The target, a glyoxalase/bleomycin resistance protein/dioxygenase, posed a problem of mixed chemistry. Its binding site combined aromatic and aliphatic side chains on β-strands with polar and charged groups on nearby loops. A 69-residue, two-helix minibinder had to cover the first kind while accommodating the second.

Target sequence: MKRFHIALAVANLDVSIDDYSRRLGQPPSAVVPGQYAMWRTDLLNFSINEKPEQAGQLRHVGFEDDFVDGYSSSVDVNGLEWELFSAAEQDRRIVGTYGVPVKR

Starting binder: SNNGMHSPAARKIVKEMIREAIKAVKEYLERLEKKLKEEGGKNPERKRKIKGTKNVISFLRSILRDHLP

Predicted starting complex, target first:
């Protein structure tokens, strides 16, 4: 399975969770209170981080792909960060960094 | 407005990536709708996936409009 990944900085996590859950028609797959939320749909992996000073900025783009091992990133000639990771690796990092299990 | 750290060239690439994502999601939606028709139009799981897939298209369009004008 492969998903497009987009990461956005937001000013207020709880307000953003309400808004994006309504737009996507589902609750987040993972929430780290005061810090982070992520939604998985069939083709989209969308995440937000609470960073008021950077609100509205797309932090990076990339792909979630079940056939890749681990996590990698690179910066292109224009300074854009591209990420490639499996869903399992993303789940592991959410648990390992924040101590919060990911819902499926 | 300041759309973060992206140069104009990086911004153009992100917009094109999101447009490609919309195209892929639209193709997936077409497959789901075809499958629902083949199933007689009443599969609740298929209907939920179709609704969710339409929501993703609308969401990606809003990202283009609101964060990458």
């Amino acid at each position: 399975m492969k998903r497009f990944h987009i990461a956005l900085a937001v000013a207020n996590l709880d307000v953003s969770i309400d808004d994006y859950s309504r737009r996507l028609g589902q609750p987040p797959s993972a929430v780290v209170p005061g810090q982070y939320a992520m939604w998985r749909t069939d083709l989209l992996n969308f995440s937000i981080n609470e960073k008021p000073e950077q609100a509205g900025q797309l932090r990076h783009v990339g792909f979630e792909d079940d056939f890749v091992d681990g996590y990698s990133s690179s910066v292109d000639v224009n300074g854009l960060e591209w990420e490639l990771f499996s869903a399992a690796e993303q789940d592991r990092r959410i648990v390992g960094t924040y101590g919060v299990p990911v819902k499926r | 407005s300041n759309n973060g750290m992206h140069s104009p060239a990086a911004r153009k690439i992100v917009k094109e990536m999101i447009r490609e994502a919309i195209k892929a999601v639209k193709e997936y939606l077409e497959r789901l709708e075809k499958k629902l028709k083949e199933e007689g139009g009443k599969n609740p799981e298929r209907k939920r996936k179709i609704k969710g897939t339409k929501n993703v298209i609308s969401f990606l369009r809003s990202i283009l409009r609101d964060h990458l004008p």

Every structure and binding effect described here was computed by a predictive model, not measured. Each step made one mutation in the parent, the best binder up to that point, and was compared with it.

## Step 1: V56T

Val56, in the binder's second helix, lay against target Thr41 and Leu44. With threonine there, the design was predicted to bind more tightly and became the parent. Thr56 kept the Leu44 contact and hydrogen-bonded to Thr41, while binder Leu60 also met Leu44. Threonine resembles valine in shape but carries a hydroxyl, which probably suited this half-polar spot.

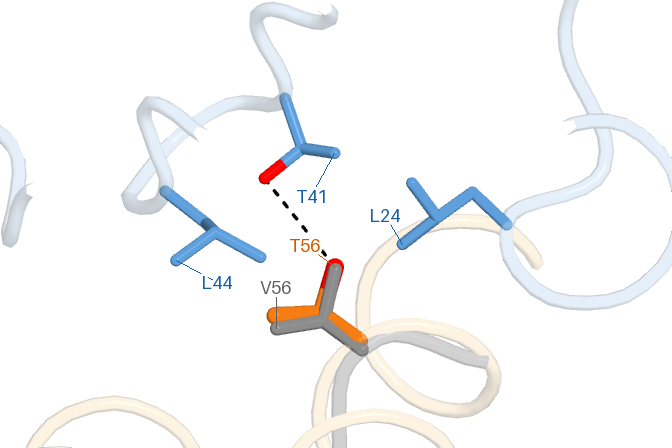
V56T near target Leu24, Thr41 and Leu44, with the old side chain gray, the new one orange and target residues blue. Only one of the repeated predictions is pictured each time, with dashes for its possible hydrogen bonds; only those that persist from model to model count as bonds in the text.

## Step 2: N3S

Asn3, in the binder's N-terminal loop, only grazed target Gly56, Gln57 and Leu58. Serine left predicted binding essentially unchanged, and the parent was kept. Ser3 found no lasting partner, suggesting that the asparagine had contributed little.

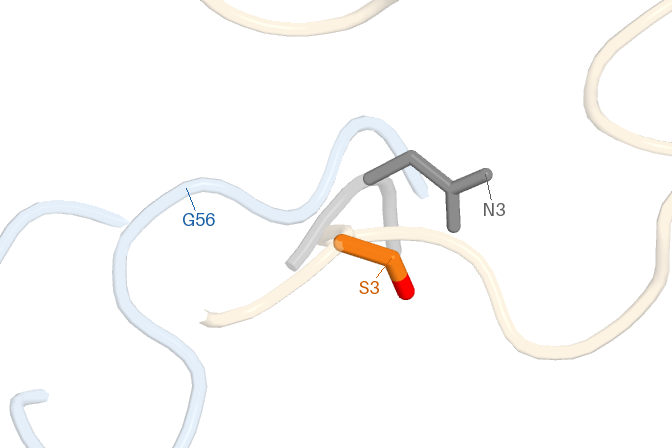
N3S beside target Gly56.

## Step 3: N3H

The same loosely held Asn3 was next replaced by histidine. This variant matched the parent in silico and was set aside. His3 also lacked a stable contact, and a new one between binder Met5 and target Gln57 brought no evident benefit.

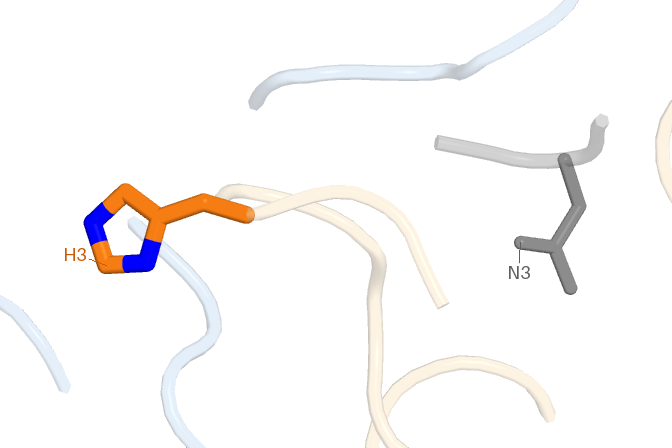
N3H, with the old binder overlaid on the new pose and no target residue near enough to draw.

## Step 4: I13V

Ile13, in the first helix, rested on target Leu80 and Trp82. Shortened to valine, it gave a design that outperformed the parent in silico and replaced it. Val13 touched the same residues, so the contacts did not explain the gain.

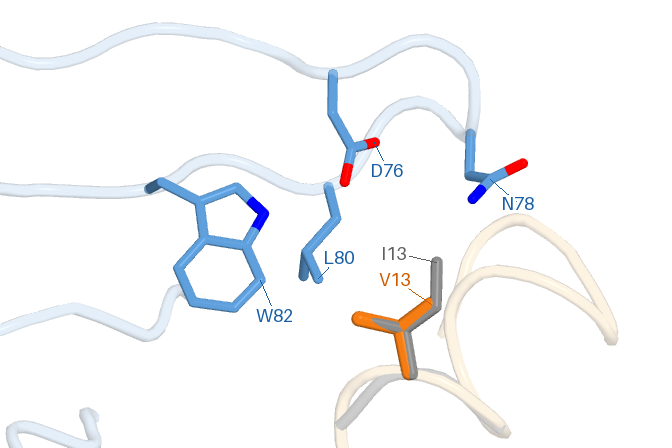
I13V with target Asp76, Asn78, Leu80 and Trp82.

## Step 5: V14A

The neighbouring Val14 contacted target Val61 and Leu80. The alanine variant was predicted to bind more tightly and was carried forward. Ala14 retained only Leu80, and binder Val13 lost Trp82. In the binder's loop, however, Met5 gained Leu80, and His6 lay against target Gln57 and hydrogen-bonded to it. A smaller, helix-favoring residue may have let this end of the binder settle more closely.

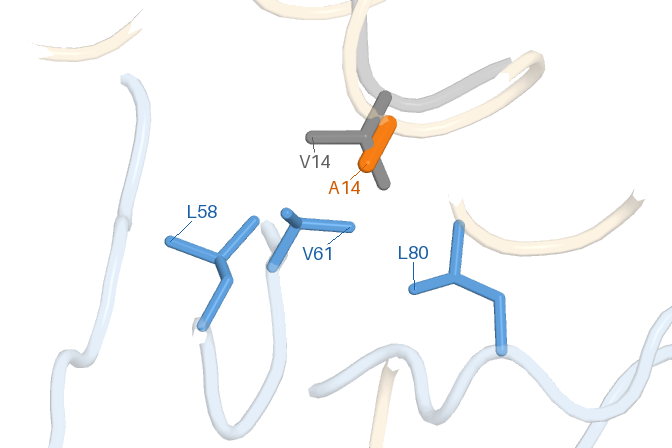
V14A with target Leu58, Val61 and Leu80.

## Step 6: A10E

Ala10, one helical turn earlier, also sat against target Leu80. Glutamate here underperformed badly in silico and was discarded. Glu10 reached target Gly79 as well as Leu80, but formed no salt bridge. The likely cost was crowding a carboxylate against a nonpolar surface, where it would lose water without compensation.

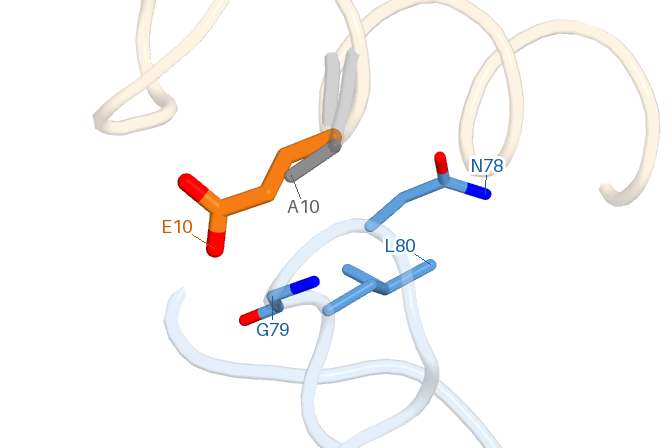
A10E with target Asn78, Gly79 and Leu80.

## Step 7: V13Q

In the parent, Val13 now touched only target Leu80. Glutamine made no clear difference to predicted binding, so valine stayed. Gln13 reached Trp82 as well as Leu80. Its tolerated amide suggested a position at the rim of the interface, with access to water.

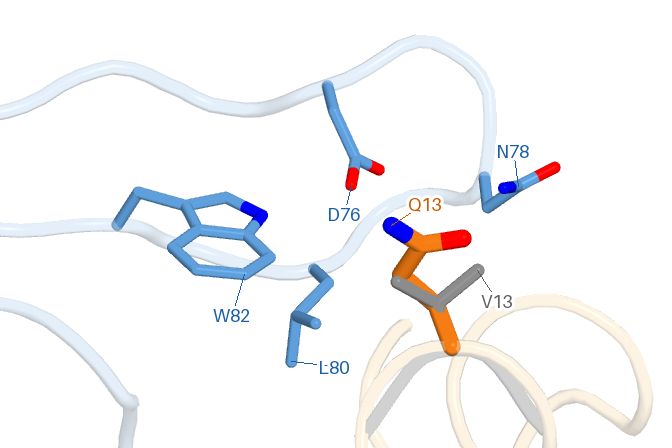
V13Q with target Asp76, Asn78, Leu80 and Trp82.

## Step 8: I18Y

Ile18, in the first helix, met Ile6 on a target strand. The tyrosine variant was predicted to bind far more weakly and was dropped. The model could not place it reliably, leaving no new contacts to interpret. Plausibly, the large phenol ring did not fit a space suited to an aliphatic side chain.

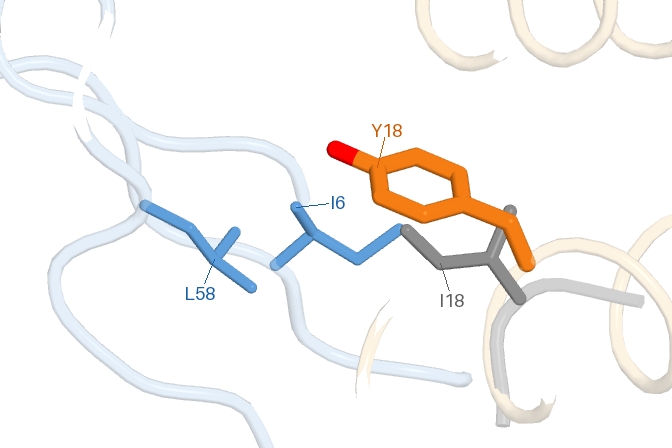
I18Y with target Ile6 and Leu58.

## Step 9: M5F

Met5, in the binder's loop, lay across target Leu58, Arg59 and Leu80. With phenylalanine, the design performed about as well in silico, and the parent stood. Phe5 traded those partners for Gln57, while binder Ala10 gained target Asn78. The loop seemed able to rearrange at little cost.

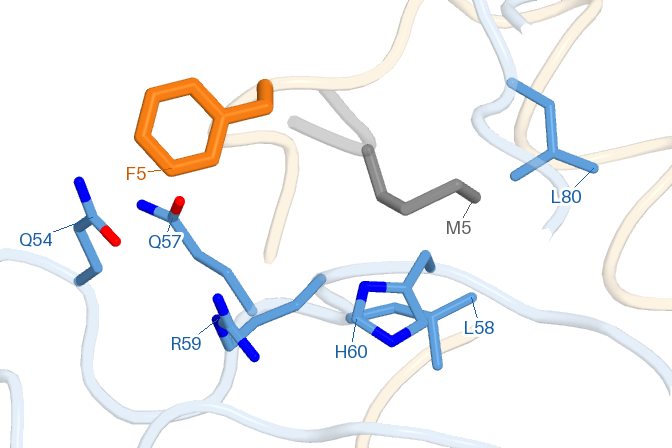
M5F with target Gln54, Gln57, Leu58, Arg59, His60 and Leu80.

## Step 10: A14E

Ala14, which rested on target Leu80, was changed to glutamate. Much weaker binding was predicted, and alanine was retained. Glu14 lay against target Leu58 and Leu80, while binder Ala10 lost Leu80 and the distant Thr56 lost its hydrogen bond to target Thr41. A long, charged side chain between leucines probably shifted the binder, consistent with alanine having also bettered the bulkier valine.

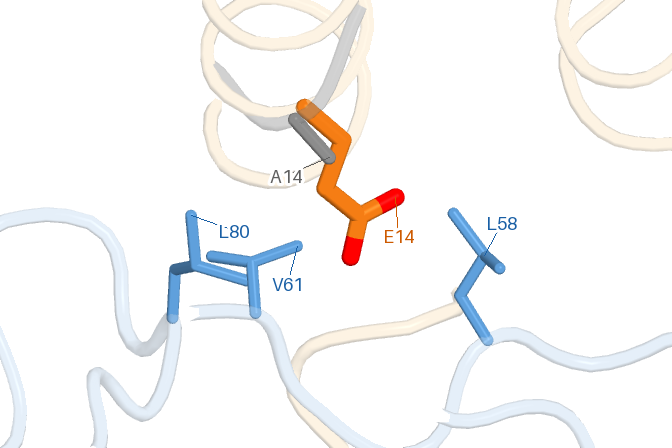
A14E with target Leu58, Val61 and Leu80.

## Step 11: G4L

Gly4, in the binder's loop, made only glancing contact with target Gly79. Leucine left the design level with the parent in silico and was not adopted. Leu4 met target Gln54, Gln57 and Arg59, and binder Ala10 gained Asn78. Meanwhile, binder Met5 lost Leu58 and Leu80, and His6 lost its hydrogen bond to Gln57. Gains and losses apparently cancelled.

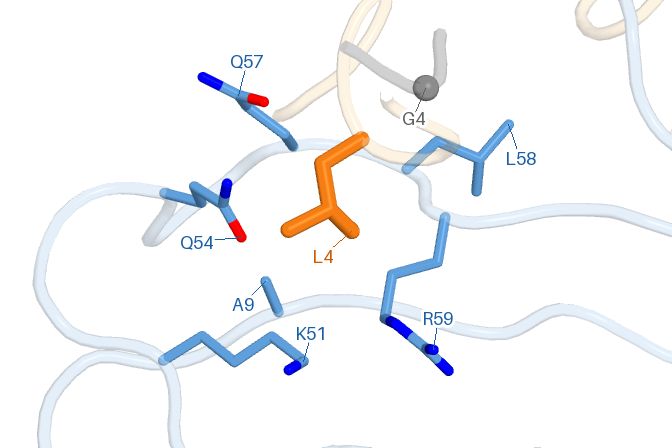
G4L with target Ala9, Lys51, Gln54, Gln57, Leu58 and Arg59.

## Step 12: A21G

Ala21, in the first helix, faced the ring of target Phe4. The glycine variant was predicted to bind about as tightly, and the parent remained. Gly21 scarcely reached Phe4, while binder Met17 picked up target Phe63. Either the methyl group mattered little or the new contact made up for it.

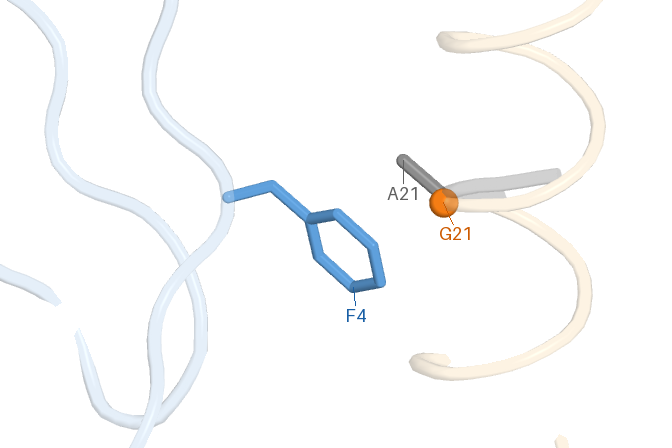
A21G beside target Phe4.

## Step 13: V13A

Val13, still against target Leu80, was trimmed to alanine. Predicted binding held steady, so the mutation was not kept. Ala13 touched target Asn78 instead, and the backbone of binder Ala10 hydrogen-bonded to that of Asn78. Like glutamine, alanine suggested that this position needed no particular grip on the target.

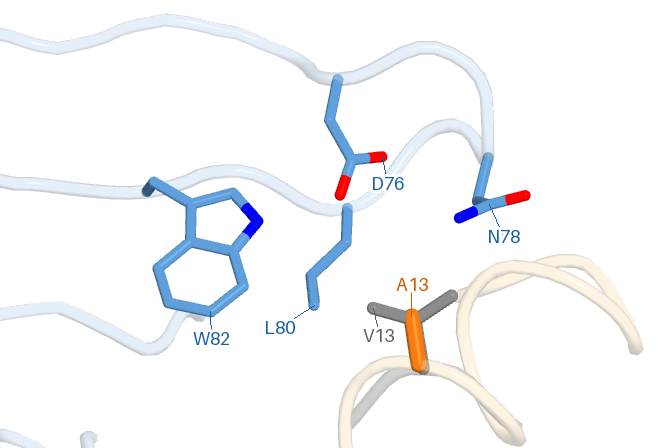
V13A with target Asp76, Asn78, Leu80 and Trp82.

## Step 14: A21S

Serine was then tried in place of Ala21, opposite target Phe4. It neither outperformed nor underperformed the parent in silico, and alanine stayed. Ser21 preserved the Phe4 contact. Binder Ala10 and Val13 gained target Asn78, while His6 let go of Gln57. Small size may have been enough here, with or without a hydroxyl.

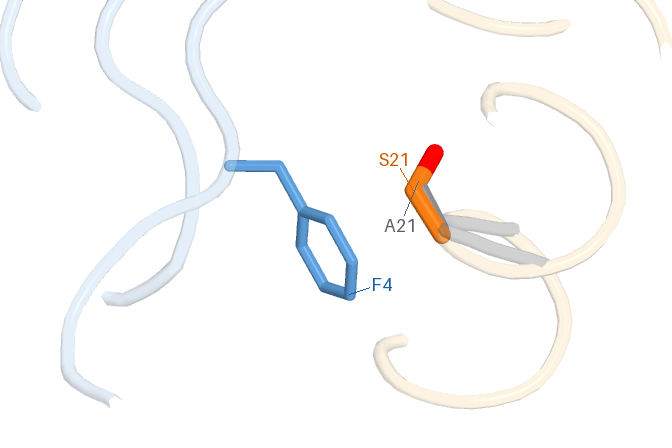
A21S beside target Phe4.

## Step 15: N3D

Asn3, which had no persistent partner in this parent, became aspartate. The predicted affinity was similar, and the parent was unchanged. Asp3 remained unengaged, although binder Val13 met target Asn78 and binder His67 lay against target Gly56. The charge was probably left in solvent.

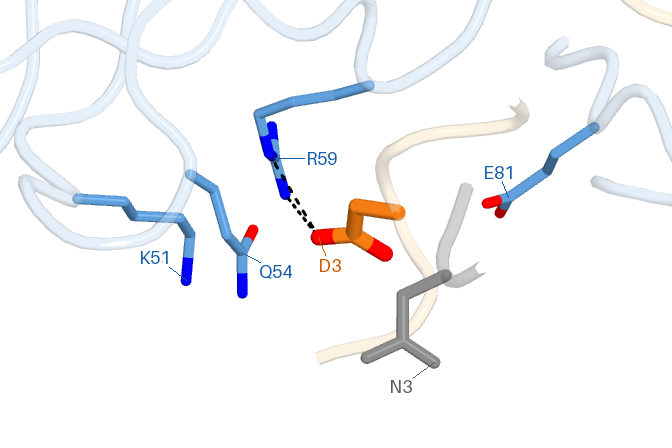
N3D with target Lys51, Gln54, Arg59 and Glu81, the old binder overlaid on the new pose.

## Step 16: L60A

Leu60, in the second helix, contacted target Leu44. Cutting it back to alanine gave a variant that fell far below the parent in silico and was rejected. No trustworthy binding arrangement emerged. The lost bulk may have left a cavity at the interface, loosened the binder's own helical core, or both.

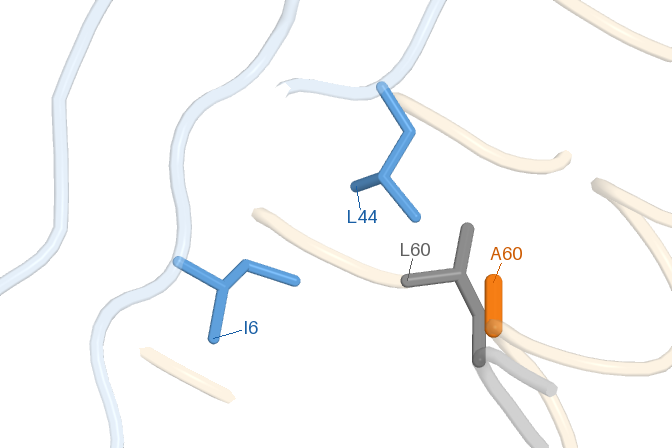
L60A with target Ile6 and Leu44.

## The resulting design

The best design was the parent from step 5, carrying V56T, I13V and A14V's reverse, V14A. It was predicted to bind far more tightly than the starting binder, with a confidently modelled interface.

Final binder: SNNGMHSPAARKVAKEMIREAIKAVKEYLERLEKKLKEEGGKNPERKRKIKGTKNTISFLRSILRDHLP

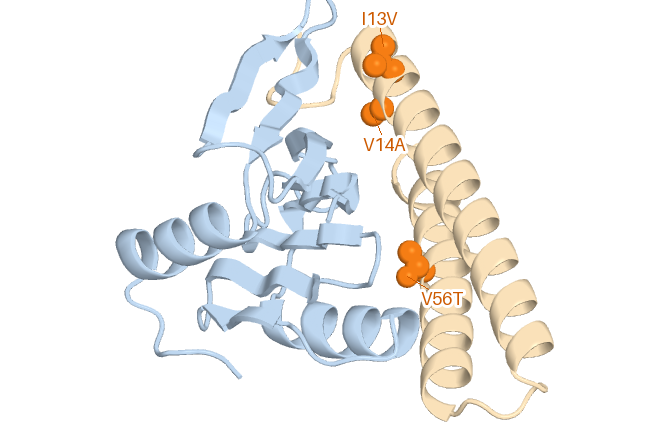
The final complex, with the target pale blue, the binder pale orange and side chains differing from the start as orange spheres.

## What the target asked for

The predictions favored nonpolar side chains of well-matched size over the target's hydrophobic surface. On the binder, that meant alanine at positions 10 and 14 against target Leu80, isoleucine at 18 against target Ile6, and leucine at 60 against target Leu44. At position 56, they favored threonine, whose hydroxyl could pair with target Thr41.

Other modelled contacts were never tested by mutation. Binder Met17 covered target Phe4, Val61 and Trp82, and binder Phe59 sat among target Tyr20, Arg23, Leu24, Leu44 and Phe46. Target Asp42 took a hydrogen bond from binder Tyr28 and a salt bridge from binder Lys49.

Binder position 13 did better with valine than isoleucine and also accepted alanine or glutamine. Position 21 tolerated the small residues tried, and loop positions 3 to 5 were indifferent to their substitutions. The changes to avoid, according to the predictions, were glutamate at 10 or 14, a bulky ring such as tyrosine at 18, and loss of hydrophobic bulk at 60.